Shaping a minibinder against TusC

The target is TusC, a sulfurtransferase complex subunit from a Porticoccaceae bacterium. The site combines a helix bearing charged and small nonpolar side chains with neighbouring strands and loops.

Target sequence: MTNTTHSGGPEPTDTSPEKNILLLCRSAPYGGALARETLETALAAGAMGYSVSLLFLDEGVWQLLDNQKPIAIHTKNHQAMLGALPLYEVDKLFVERSSLTQRQLNKRDINPGVTVLDTTEIKGLFQSSDCILSF

Starting binder, 78 residues: SEKEEEIELLQKAVEALQNNDDDAYDAVSKYFDEFPENNGPLKRLFQRQAEYSDDPESQSGKVILFFLQDMLEKLKNQ

All structures and binding effects here are computed, not measured. The binder engages through its third and fourth helices and the loop between them. Each mutant changes binder residues in the parent sequence, the best design so far, and is compared with it.

Q: What do Leu42Arg and Asp70Glu do?

A: Leu42, in helix 3, rests on target Met48, while Asp70, in helix 4, forms a salt bridge with target Lys19 and a hydrogen bond with target Tyr50. The mutant ranks worse and is dropped. Arg42 still meets Met48, and Glu70 keeps the bridge but loses Tyr50. The longer acid may fit poorly, though either change could be responsible.

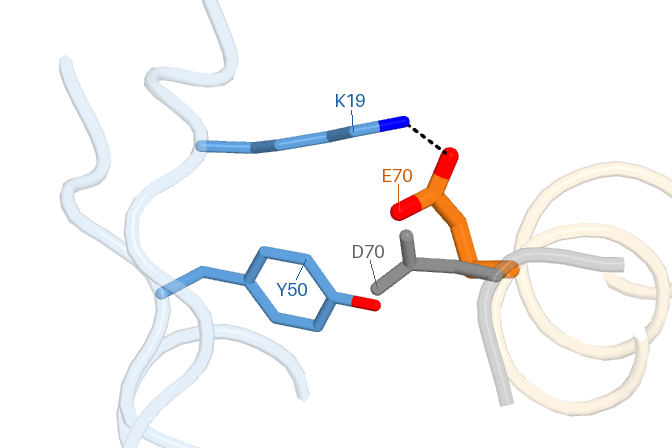
Asp70Glu with target Lys19 and Tyr50, showing the old side chain in gray, the new in orange and target residues in blue. Dashes in these pictures mark polar contacts in a single prediction; the text counts only contacts that most of the models share.

Q: How does Lys74Tyr fare?

A: Lys74, late in helix 4, forms a salt bridge with target Glu18. Computed binding goes down sharply, so lysine stays. Tyrosine finds no steady partner, suggesting that a flexible, positive side chain suits this spot better.

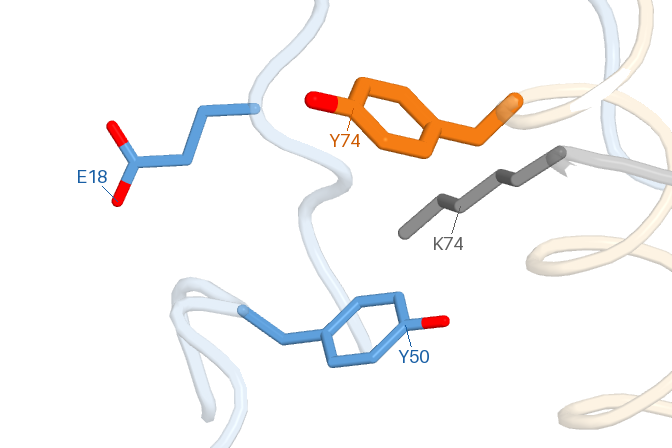
Lys74Tyr with target Glu18 and Tyr50.

Q: What about Phe66Lys?

A: Phe66, in helix 4, lies against target Lys19, Ile21 and Cys131. The mutant is a better predicted binder and becomes the parent sequence. Lys66 retains only Cys131, but binder Asn39 gains a hydrogen bond to the backbone of target Ala44, and binder Pro41 reaches target Leu43 and Tyr88. The benefit may come from helix 3 resettling, although it also loses some contacts.

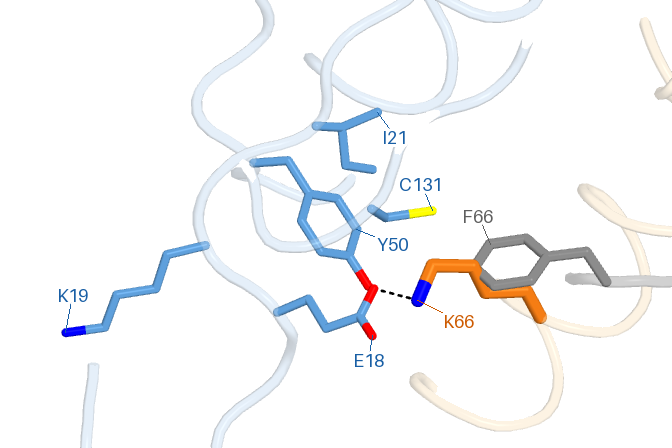
Phe66Lys with target Lys19, Ile21 and Cys131.

Q: What follows from Leu45Val?

A: Leu45, in helix 3, only grazes target Glu37, Glu40 and Thr41. The mutant ranks far worse and is discarded. It has no reliable placement on the target. Such light contacts hardly explain this; perhaps valine's shorter reach or lower helix propensity matters.

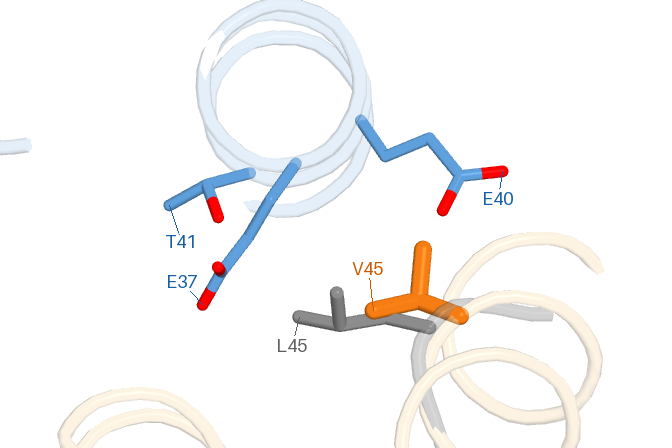
Leu45Val laid onto the earlier pose, with target Glu37, Glu40 and Thr41.

Q: How do Asp55Val and Ser60Tyr work out?

A: Loop residue Asp55 touches target Leu34, and Ser60, early in helix 4, sits against target Glu37 with a backbone hydrogen bond. The mutant is far inferior by the score and is set aside. Its docking is uncertain, possibly because a bulky ring crowds Glu37, though valine may contribute.

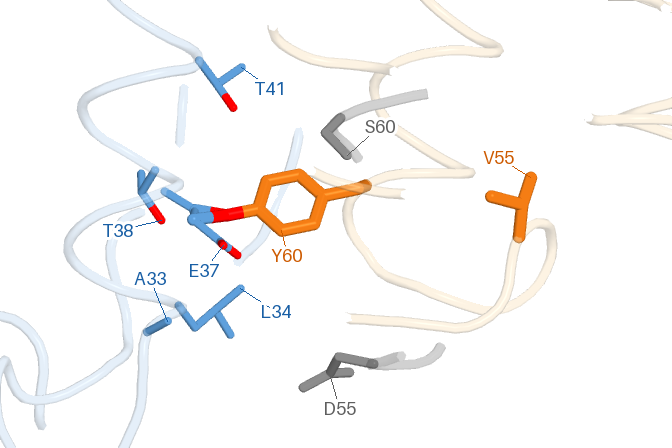
Ser60Tyr and Asp55Val with target Leu34, Glu37 and Thr41.

Q: What happens with Asp55Asn and Phe67Tyr?

A: Asp55 touches target Leu34, while Phe67, in helix 4, nestles among target Ile21, Ala44, Ala45, Met48 and Tyr50. Computed binding falls steeply, and neither change is kept. No convincing complex emerges. Burying a hydroxyl in that greasy patch could be costly, as could removing the loop's charge.

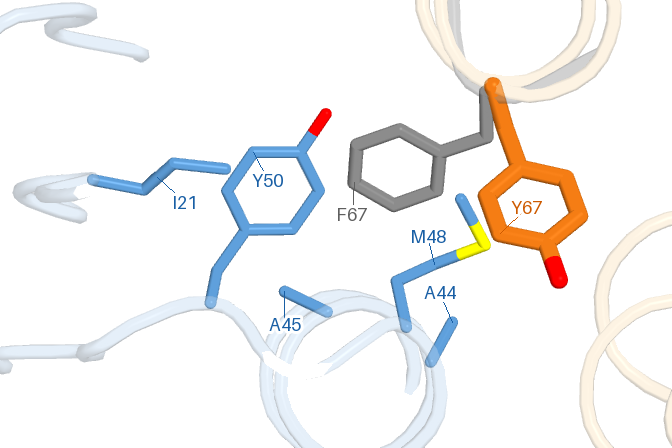
Phe67Tyr laid onto the earlier pose, with target Ile21, Ala45, Met48 and Tyr50.

Q: What does Ser60Lys do?

A: Ser60 lies close against target Glu37. This is a much poorer predicted binder, so serine remains. The model cannot settle its position, despite the opposite charges. Taken with the tyrosine mutant, this suggests that only a small residue fits here.

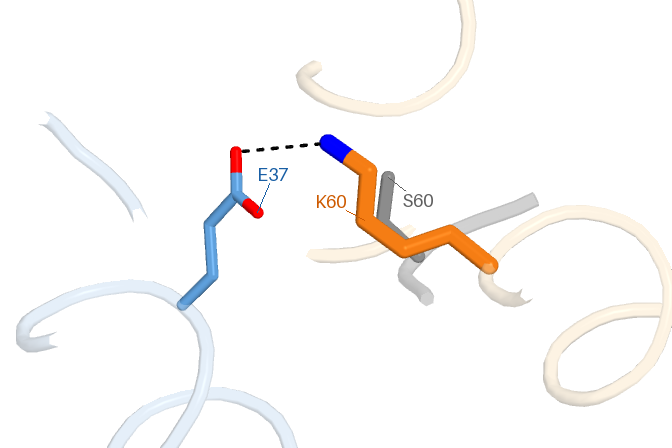
Ser60Lys with target Glu37.

Q: And Arg44Tyr with Arg48Lys?

A: In helix 3, Arg44 brushes target Glu40 and Tyr88, while Arg48 forms a salt bridge with Glu40 near the like charge of target Arg36. The pair ranks far worse and is dropped. Its placement is unreliable. Lysine preserves the charge, so arginine's reach and hydrogen bonding may matter, but Tyr44 could equally be the cause.

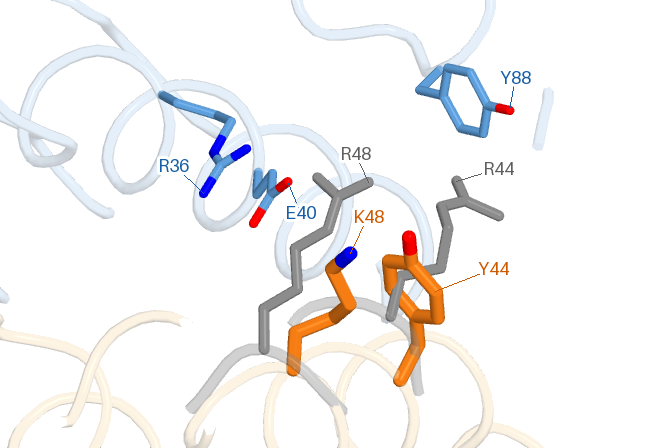
Arg48Lys and Arg44Tyr with target Arg36, Glu40 and Tyr88.

Q: What comes of Arg48Met and Lys66Arg?

A: Arg48 pairs with target Glu40, and Lys66 touches target Cys131. Computed binding goes far down, leaving the parent sequence in place. No dependable arrangement is found. Methionine cannot form the salt bridge, a plausible cause, although position 48 is not tested alone.

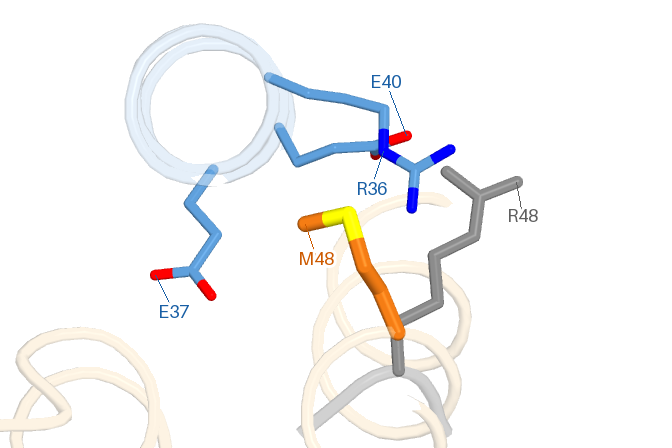
Arg48Met with target Arg36, Glu37 and Glu40.

Q: How do Tyr52Glu and Asp55Ser fare?

A: Tyr52, in helix 3, covers target Ala33, Glu37 and Glu40 and hydrogen bonds to target Arg36 and Glu40; Asp55 meets target Leu34. By the score the mutant is greatly inferior, and it is discarded. Its binding geometry is unresolved. Swapping a ring for an acid beside target glutamates probably trades packing for repulsion, while serine's share is unknown.

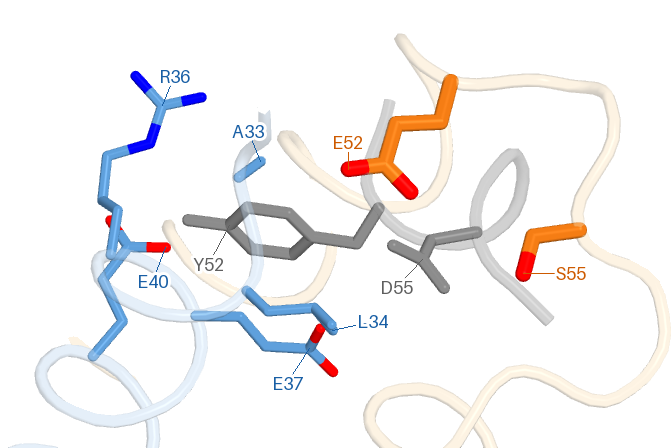
Tyr52Glu and Asp55Ser laid onto the earlier pose, with target Leu34, Arg36, Glu37 and Glu40.

Q: What happens with Val63Met and Lys74Arg?

A: In helix 4, Val63 touches target Thr41, and Lys74 by now has no steady partner. Computed binding goes up, and both changes enter the parent sequence. Met63 spans target Thr41 and Leu133, while Arg74 hydrogen bonds to the backbone of target Met48. Binder Ser60 also gains a hydrogen bond to target Glu37. Longer reach may help at either changed position.

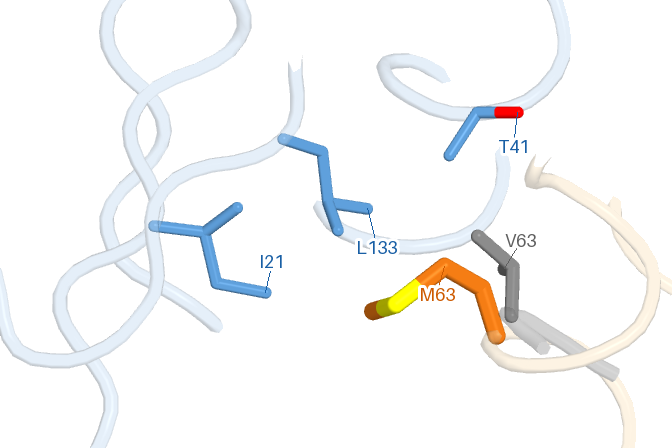
Val63Met with target Ile21, Thr41 and Leu133.

Q: What about Lys66Phe with Phe67Ile?

A: Lys66 now leans on target Tyr50, and Phe67 occupies the nonpolar patch around target Ala45. The mutant ranks better, and both changes carry forward. The binder shifts: Phe66 covers target Lys19, Ile21, Asp130 and Cys131, while Ile67 keeps only Ala45 and Tyr50. Binder Pro41 and Leu42 return to target Met48. Since removing Phe66 helped earlier, its value may depend on its neighbours, with the smaller Ile67 perhaps making room.

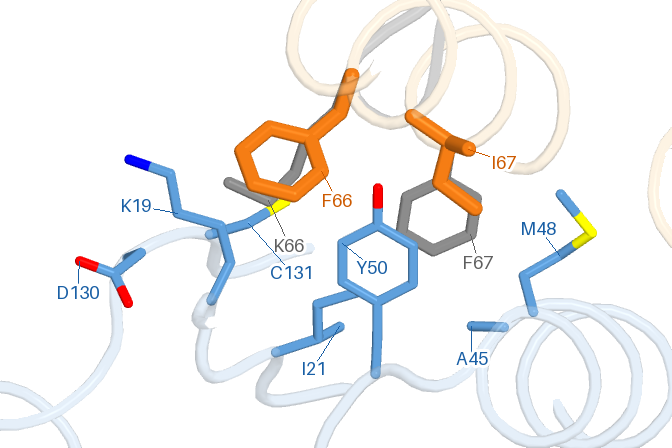
Phe67Ile and Lys66Phe, the old binder laid onto the new pose, with target Lys19, Ile21, Ala45, Tyr50 and Cys131.

Q: What do Gln59Asp and Phe66Tyr do?

A: Gln59, starting helix 4, makes a backbone hydrogen bond with target Glu37 and lies along target Leu133, Ser134 and Phe135. Phe66 covers the strands around target Ile21. The result is a poorer predicted binder, which is not kept. Asp59 bonds to the Ser134 backbone but loses Glu37, and Tyr66 loses target Asp130. Either loss might account for it.

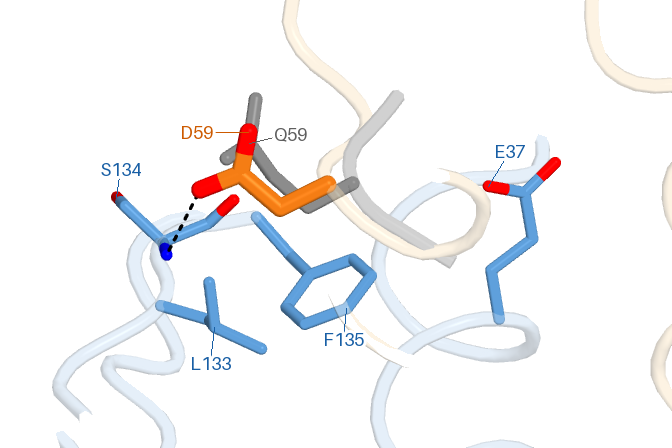
Gln59Asp with target Glu37, Leu133, Ser134 and Phe135.

Q: What follows from Lys3Glu and Gln78Arg?

A: Lys3, in helix 1, has no lasting target contact, and the terminal Gln78 just skims target Thr15. The mutant ranks about the same, so the parent sequence stands. Neither new residue engages the target steadily, which likely explains the indifference.

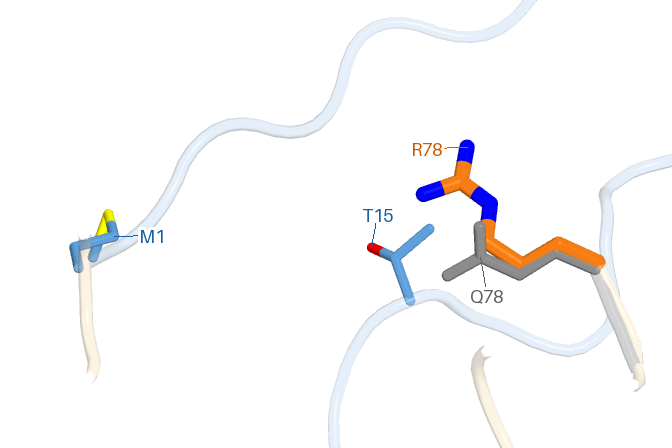
Gln78Arg with target Met1 and Thr15.

Q: How do Asn39Gln and Glu57Leu work out?

A: Asn39, in helix 3, lightly brushes target Met48, and loop residue Glu57 rests on target Leu34. Computed binding goes down, and both are dropped. Gln39 remains marginal, and Leu57 has no steady contact. Binder Asp55 also loses Leu34, while binder Ser58 and Gln59 lose hydrogen bonds to target Glu37, suggesting a disturbed loop.

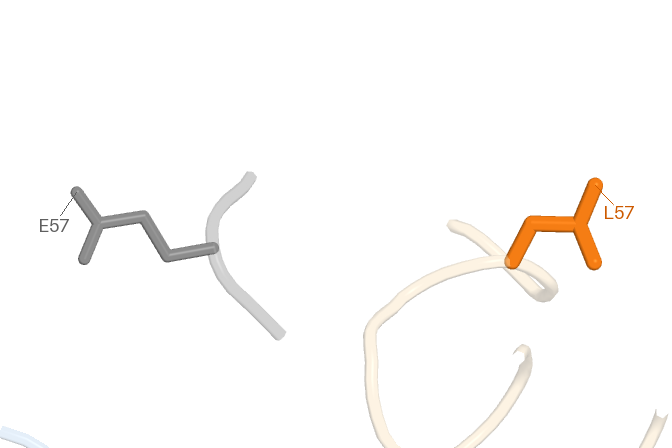
Glu57Leu, the old binder laid onto the new pose, with no target residue near enough to draw.

Q: What does Gln59Asp do alone?

A: Gln59 links target Glu37 with the strand ending at target Phe135. The mutant ranks far worse, so glutamine stays. Asp59 gains hydrogen bonds to the backbone of target Ser134 but loses Glu37 and Phe135, and binder Glu51 loses its salt bridge to target Arg36. A short acid probably suits this spot near Glu37 poorly. The milder decline alongside Tyr66 suggests some compensation, which the contacts do not explain.

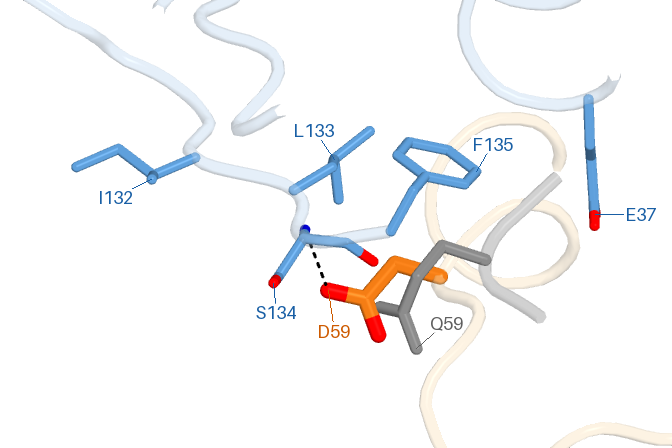
Gln59Asp with target Glu37 and Ile132 through Phe135.

The best design carries Val63Met, Phe67Ile and Lys74Arg, with Phe66 restored. It ranks far better than the start, and its interface is predicted with confidence.

Final sequence: SEKEEEIELLQKAVEALQNNDDDAYDAVSKYFDEFPENNGPLKRLFQRQAEYSDDPESQSGKMILFILQDMLERLKNQ

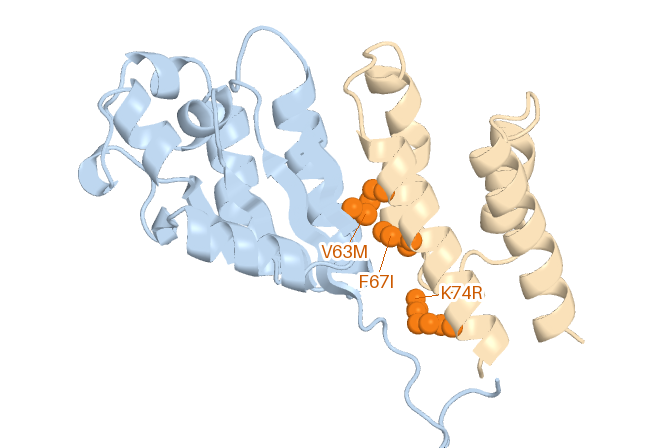
The final complex, with the target pale blue, the binder pale orange and side chains differing from the start as orange spheres.

The predictions favor a binder that surrounds target Glu37 and Glu40 with polar partners: a small serine at 60, glutamine at 59 and, judging from paired changes, arginine at 48, tyrosine at 52 and an unaltered connecting loop. Nearby, leucine at 45 is strongly preferred over valine.

Along helix 4, they favor nonpolar packing from a long Met63, an aromatic Phe66 and a smaller Ile67, followed by Asp70 and a positive residue at 74, both of which hydrogen bond to target Tyr50 in the final model. These are supported mainly as a combination. The clearest things to avoid are bulk at 60, aspartate at 59, valine at 45 and tyrosine at 74.